Editing a minibinder against a Haloarculaceae chorismate mutase domain protein

Target sequence: MERNHTKGVDVPPQTDDPTETDLEQVRASIADIDRQITELLETRTKLAKRAGELKLQSDDHDFVDEAQSDRVVERAREYAVDRDVDENVVSAAFRLFVHMGMTAEWRDRTARETTGDAPDRL

Starting binder, 69 residues: MRWLEELLREAERDFSSDPAAWALAKFSLGFLRDFVREGFLTPRQARRQGRAFLRDHRAWFEAYLRARA

Here is the predicted structure of the unmutated complex.
């Protein structure tokens, strides 16, 4: 393992600082971020199901609300402005998240109509 | 797009009897079409993803219809 040592004979006591994160540690950090993203996606999906419940209390809502879906994606693109991320890729990712939420909403509705409470998984 | 036409015909056959199921299927295939146009997916990748979604959607829909019977 190579450590980031600036130590020469004349250098003041250097902290044993592994400032170079090896590739394996970077990958572990990314995996932890991915876990957190997945947890947030679960929370988002629960809220999508809750929104679906509220829409059922009104007869005026089509299942697919394209204008709302477009607003979600537009806001996500705005979040990417002035960040070191690709706005187009962020937009695409949120279209996937919208789809995930819609699918969960539909499955929740159909399960509630047939079982009353618990989703039936296939 | 030939892959899209094929999948839309399958989805219409399977889901058009339920407006919400059909709307979801159309939305799913629509964003895959958009991803191909924008260069995020090849047509082959989009077809693979579309088939996987429709397979799962069909399984849920058929279970739902059976439970209603």
């Amino acid at each position: 393992m190579e450590r980031n040592h600036t130590k020469g004979v004349d250098v003041p006591p250097q902290t044993d600082d592994p400032t170079e994160t090896d590739l394996e540690q970077v990958r572990a950090s990314i995996a932890d971020i991915d876990r957190q993203i997945t947890e947030l996606l679960e929370t988002r999906t629960k809220l999508a199901k809750r929104a679906g419940e509220l829409k059922l209390q009104s007869d005026d809502h089509d299942f697919v609300d394209e204008a709302q879906s477009d607003r979600v994606v537009e806001r996500a693109r705005e979040y990417a402005v002035d960040r070191d991320v690709d706005e187009n890729v962020v937009s695409a990712a949120f279209r996937l998240f919208v789809h995930m939420g819609m699918t969960a909403e539909w499955r929740d509705r159909t399960a509630r109509e047939t079982t009353g409470d618990a989703p039936d998984r296939l | 797009m030939r892959w899209l036409e094929e999948l839309l015909r399958e989805a219409e056959r399977d889901f058009s009897s339920d407006p919400a199921a059909w709307a979801l299927a159309k939305f799913s295939l629509g964003f895959l079409r958009d991803f191909v146009r924008e260069g995020f997916l090849t047509p082959r990748q989009a077809r693979r993803q579309g088939r996987a979604f429709l397979r799962d959607h069909r399984a849920w829909f058929e279970a739902y219809l059976r439970a209603r019977a």

The site is the target's helical stretch from N88 to T114, plus loop residues F63 and V64. Binder helix 2 lies along the R95 to W106 portion, while helix 3 meets H99, W106 and the residues out to T114. All structures here are predicted, and each effect comes from comparing modelled interfaces, with nothing measured. Every round edits the parent sequence, meaning the best binder so far.

1. With A21→Q and D56→G, predicted binding drops sharply. Binder A21 sits against the target's W106, D56 only grazes its R107, and the variant has no reliable placement. Glutamine may crowd the tryptophan, or glycine may loosen helix 3.

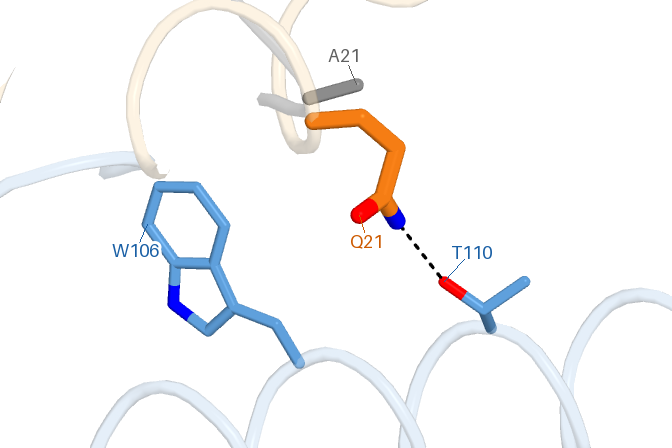
A21→Q near target W106 and T110, with the old side chain gray, the new one orange and target residues blue. Dashes in these pictures mark polar contacts in a single prediction; a bond that most other predictions lack is treated as absent in the text.

2. E38→D and A63→L modify the binder, and its predicted affinity falls a long way. The shorter acid still pairs with the target's R95, and L63 just brushes its T114. However, binder R37 now sits near the like-charged R95, and binder F35 and F40 lose some packing, which may explain the cost.

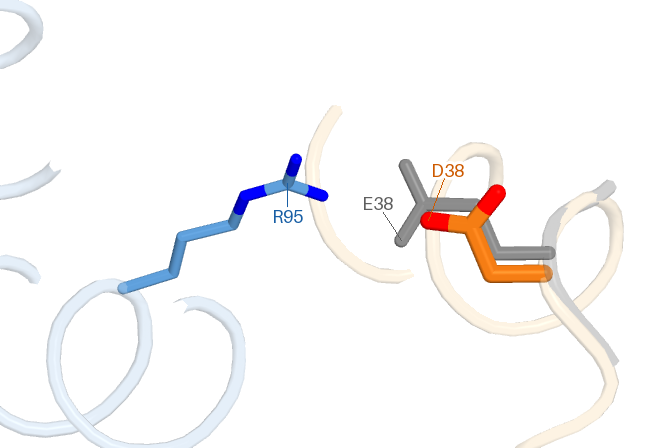
E38→D beside target R95.

3. Modelled binding with F31→L and Y64→F improves. Leucine keeps the packing on target L96 and H99 and adds R95, perhaps because a flexible hydrophobe fits better than a ring. Binder F64 still covers target T110, E113 and T114, without the hydrogen bond to E113. Both edits enter the parent sequence.

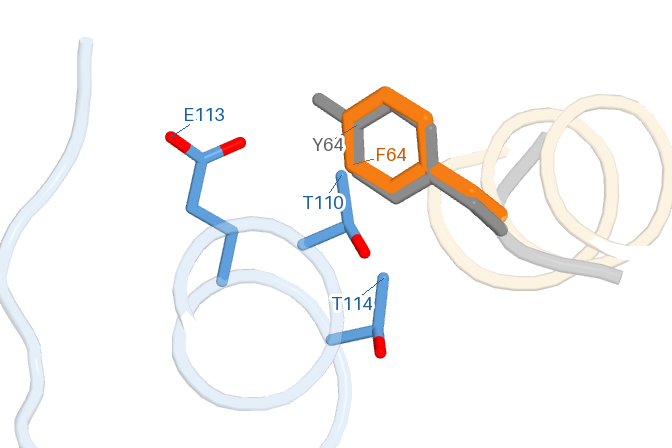
Y64→F against target T110, E113 and T114.

4. Under L24→F and F64→V, predicted binding is impaired. Binder F24 adds target F63 and H99 to the leucine's M102, T103 and W106, but its helix 2 neighbours F27, S28 and L31 lose packing, as though displaced by the ring. The smaller valine no longer reaches target T114.

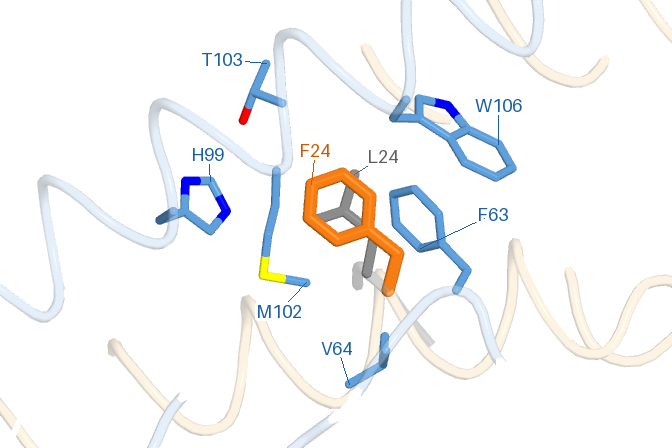
L24→F among target F63, H99, M102, T103 and W106.

5. For L24→V and W60→P, the predicted direction is steeply downward. Valine trades target T103 for F63. Proline gives up the tryptophan's packing on target W106, hardly reaches R107, and probably distorts helix 3.

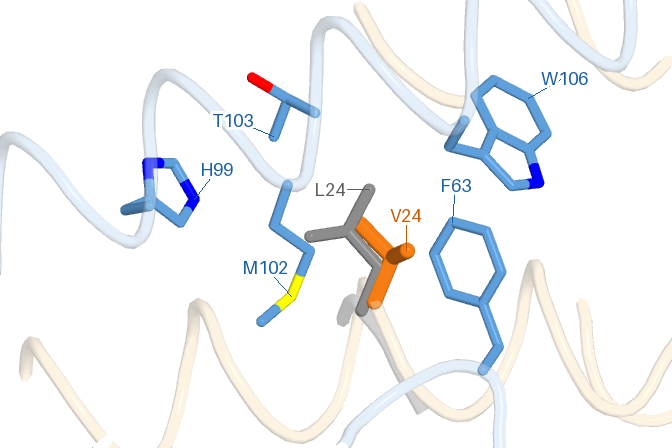
L24→V near target F63, M102, T103 and W106.

6. The binder takes A20→P and L24→E, and its computed affinity falls heavily. No dependable complex emerges. Binder A20 normally rests on target F63, and L24 on a largely nonpolar patch around M102 and W106, where burying a carboxylate is likely costly.

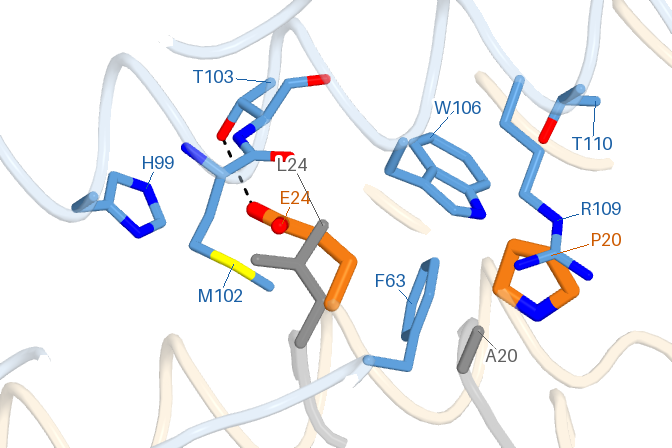
A20→P and L24→E with target F63, M102, T103 and W106.

7. Predicted binding with A23→M and W60→Q worsens greatly. Methionine keeps target V64 and adds D62, while glutamine still touches target W106 and R107. The contacts show no obvious loss, though glutamine offers far less nonpolar surface than an indole.

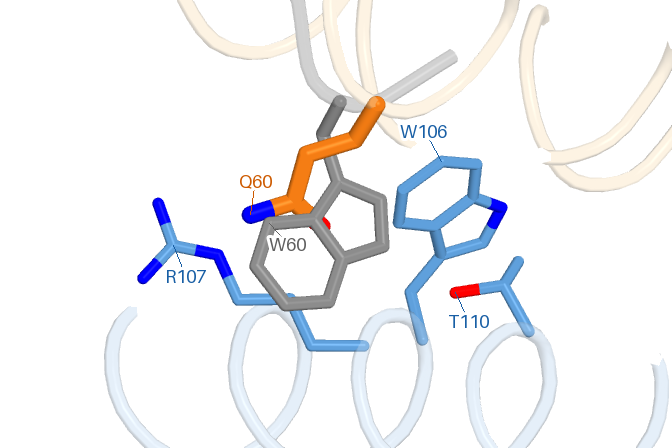
W60→Q beside target W106, R107 and T110.

8. Under L24→S and F27→L, expected binding is badly impaired, and the model cannot settle on a pose. In the parent sequence these residues together cover target V98, H99, M102, T103 and W106. Shrinking both probably hollows out the middle of the interface.

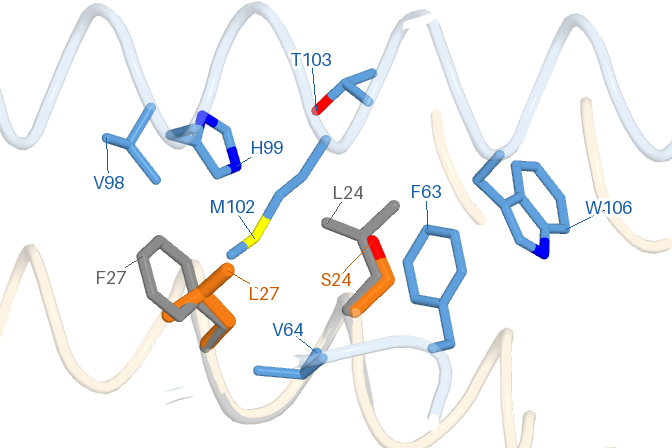
L24→S and F27→L, laid onto the parent's pose, near target V98, H99, M102 and W106.

9. W60→K and R68→N send predicted binding far downward. The variant's position is uncertain. Binder R68 has no stable partner to lose, whereas lysine replaces the ring lying on target W106 and R107 and could repel that arginine.

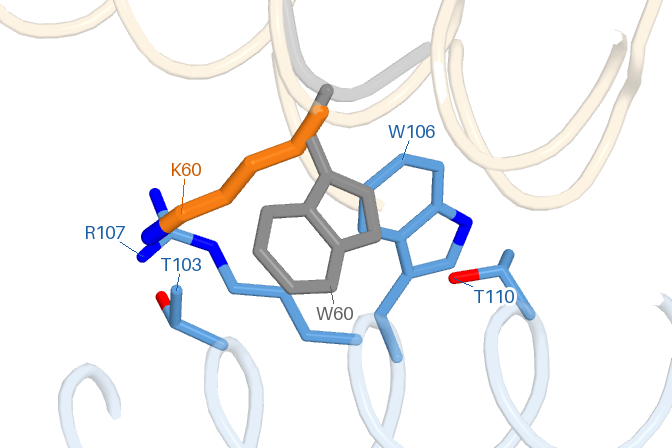
W60→K, laid onto the parent's pose, by target W106, R107 and T110.

10. With H57→N and F64→Y, the binder's predicted affinity rises. Asparagine stays against target W106 and adds a hydrogen bond to R107. Tyrosine loses target T114 but restores the hydrogen bond to E113, and binder F40 regains target N88. Either new polar contact could be responsible, and both edits join the parent sequence.

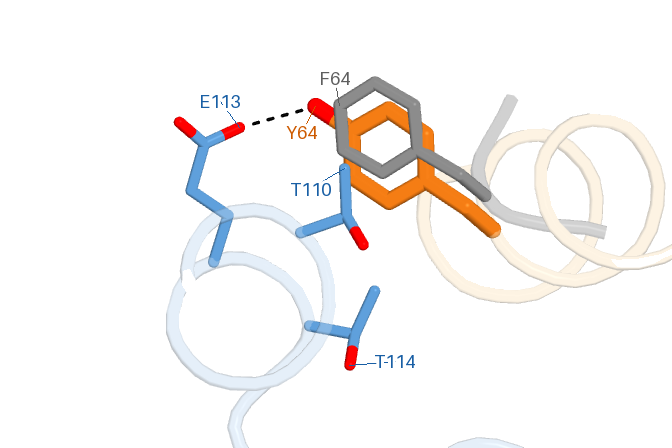
F64→Y against target T110, E113 and T114.

11. Computed binding with A21→E and N57→P worsens drastically. No trustworthy pose is found. Glutamate puts bulk and charge beside target W106, while proline removes the amide that bonds to target R107 and likely kinks helix 3.

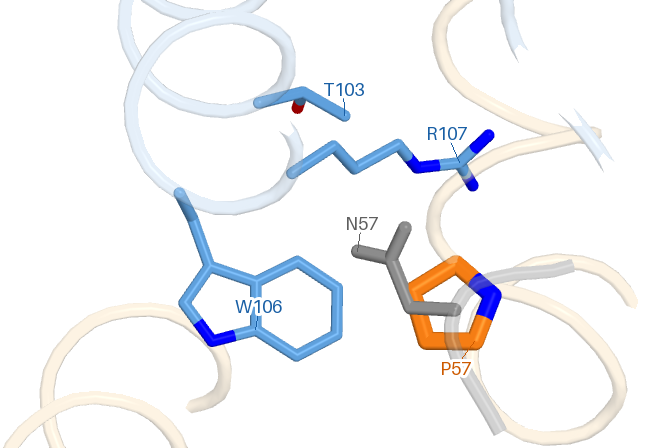
N57→P, laid onto the parent's pose, near target T103, W106 and R107.

12. Under D18→N and S28→H, predicted binding is strongly impaired. Binder loop residue 18 remains peripheral, and histidine keeps the serine's hydrogen bond and packing with target H99. Its bulk may shift the binder: L31 leaves target H99, and binder W60 and Y64 lose their hydrogen bonds to target T110 and E113.

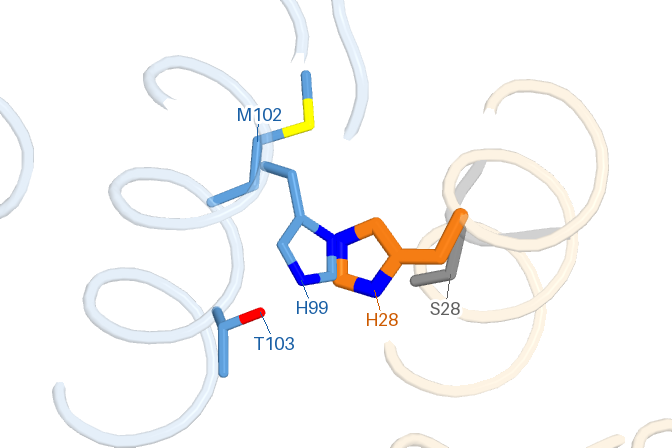
S28→H beside target H99, M102 and T103.

13. For E38→A and W60→F, the computed direction is sharply downward. Alanine abandons the salt bridge to target R95, although binder D34 forms one instead. Phenylalanine still packs on target W106 and R107, and on T110 too, but lacks the indole NH that hydrogen-bonds to that threonine.

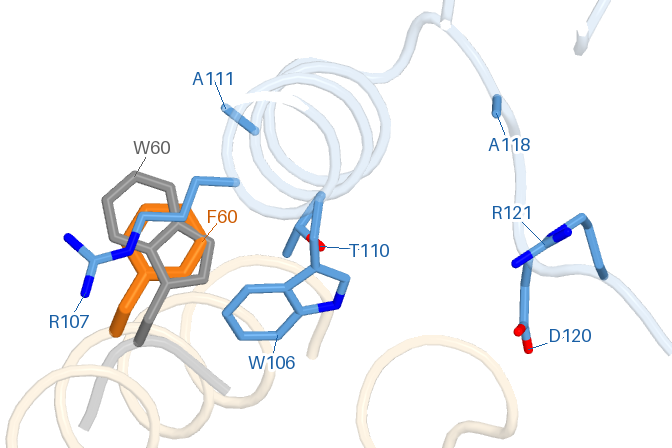
W60→F near target W106, R107 and T110.

14. L31→E and D56→N go in, and predicted affinity falls steeply. Glutamate touches target R95 without forming a salt bridge and loses L96, suggesting that this spot prefers a hydrophobe despite the nearby charge. Binder residue 56 skims target R107 as before.

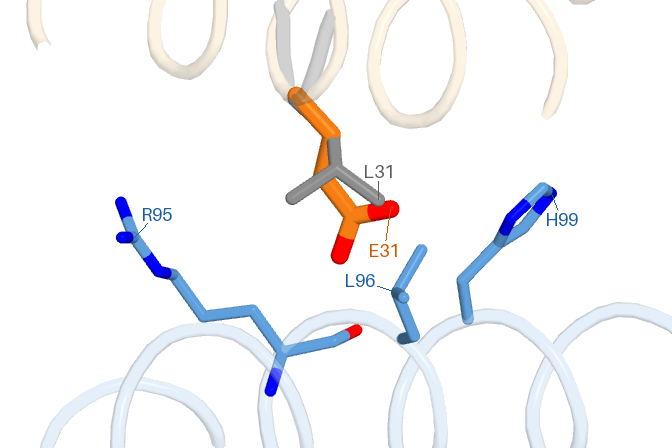
L31→E among target R95, L96 and H99.

15. Modelled binding with D18→E and R68→F worsens considerably. The longer acid hydrogen-bonds to target W106 but approaches the negative E113, and phenylalanine picks up target T114. Binder Y64 meanwhile loses its bond to E113, so repulsion and rearrangement may outweigh the additions.

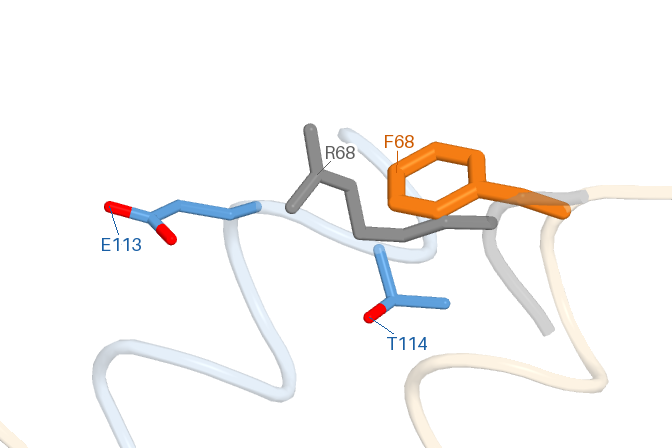
R68→F near target E113 and T114.

16. Under F27→L and Y64→F, predicted binding is severely impaired. Leucine retains target M102 but loses V98 and H99. Binder F64 leaves target E113 for A111, T114 and T115. Since phenylalanine at 64 is tolerated in round 3, the lost ring at 27 is the likelier cause, though that is not isolated.

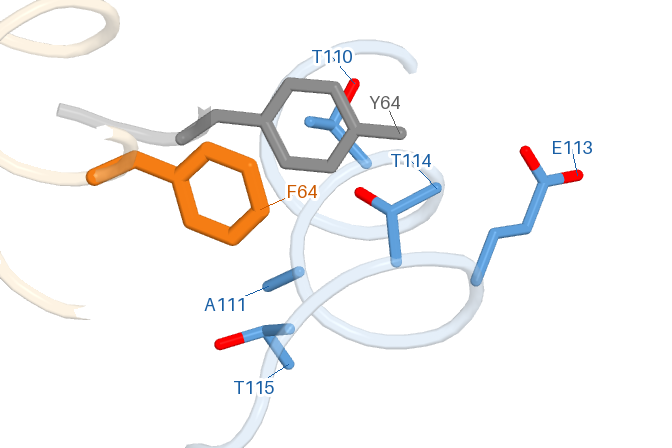
Y64→F with target T110, A111, E113, T114 and T115.

17. A23→G and E38→R move predicted binding downward. Glycine nearly loses target V64. Arginine faces like charges at target R77 and R95, but hydrogen bonds to target N88 and S91 may partly compensate, and binder D34 again pairs with R95.

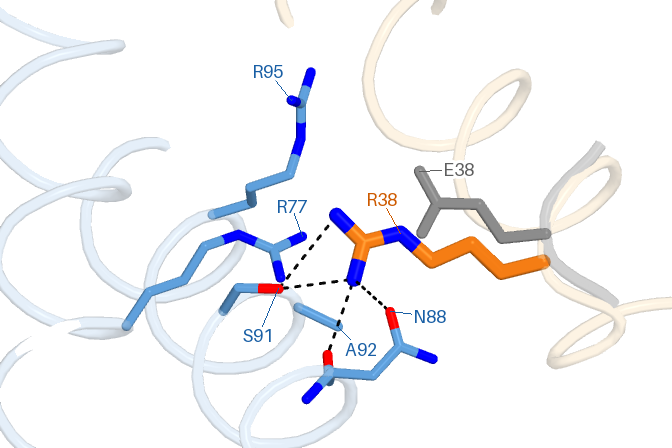
E38→R among target R77, N88, S91 and R95.

18. The binder receives D18→S and F35→I, and its expected affinity falls sharply. Serine drops a faint contact with target W106. Isoleucine holds target L96 but misses A92, suggesting that the ring's reach matters here.

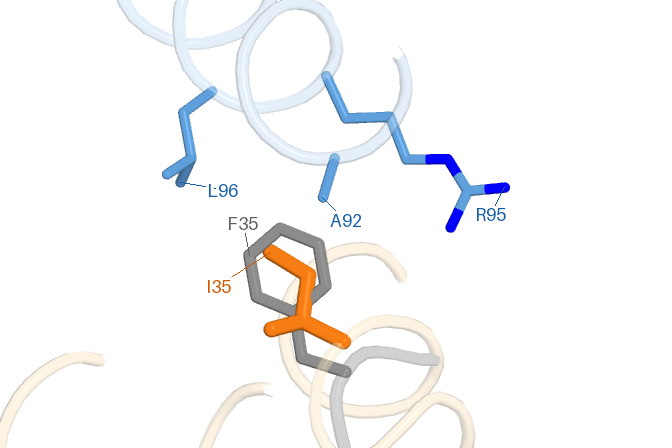
F35→I near target A92, R95 and L96.

19. Predicted binding with L31→F and Y64→F worsens. Binder F31 touches the same target residues as leucine, but its neighbour F27 loses target H99. Binder F64 exchanges target E113 for A111, and the hydrogen bonds to E113 and, from binder W60, to T110 disappear. Crowding at 31 and lost polar anchoring are both plausible.

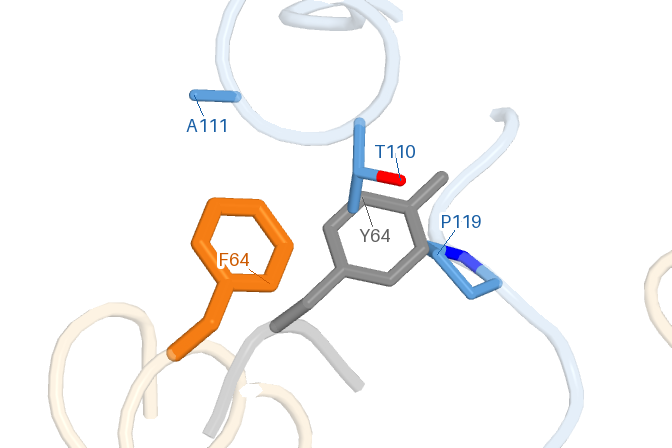
Y64→F near target T110, A111 and P119, with the old binder laid onto the new pose.

The best design is the parent sequence from round 10, with a confidently modelled interface and far better predicted binding than the start. Because position 64 returns to tyrosine, its net edits are F31→L and H57→N.

Final binder: MRWLEELLREAERDFSSDPAAWALAKFSLGLLRDFVREGFLTPRQARRQGRAFLRDNRAWFEAYLRARA

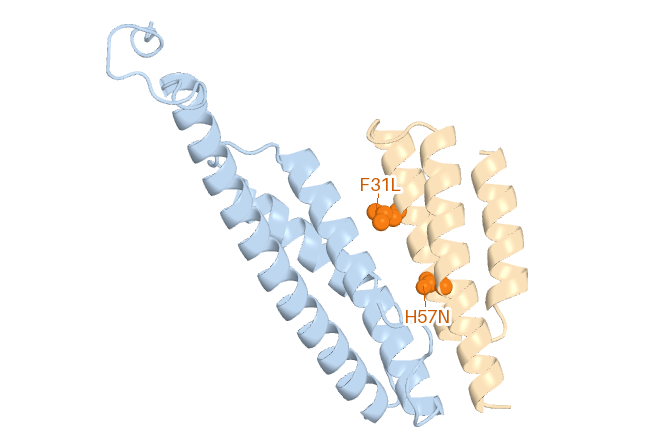
The final complex, target pale blue and binder pale orange, with side chains that differ from the start as orange spheres.

Every round pairs its edits, so preferences at single positions are inferences. The predictions favor a nonpolar face on binder helix 2: leucine at 24 against target M102, T103 and W106, phenylalanine at 27 over V98, H99 and M102, leucine at 31 by L96, and phenylalanine at 35 reaching A92. Around these, they favor small binder side chains, with alanine at 20, 21 and 23 and serine at 28, plus glutamate at 38 for target R95.

On helix 3, the predictions favor side chains that both pack and hydrogen-bond: asparagine at 57 for target W106 and R107, tryptophan at 60 for those residues and T110, and tyrosine at 64 for E113, although phenylalanine can serve there. They argue against helical prolines and glycines, acids at 24 or 31, resizing L24, shrinking F27 and replacing W60. Added contacts at the rim do not by themselves signal better predicted binding.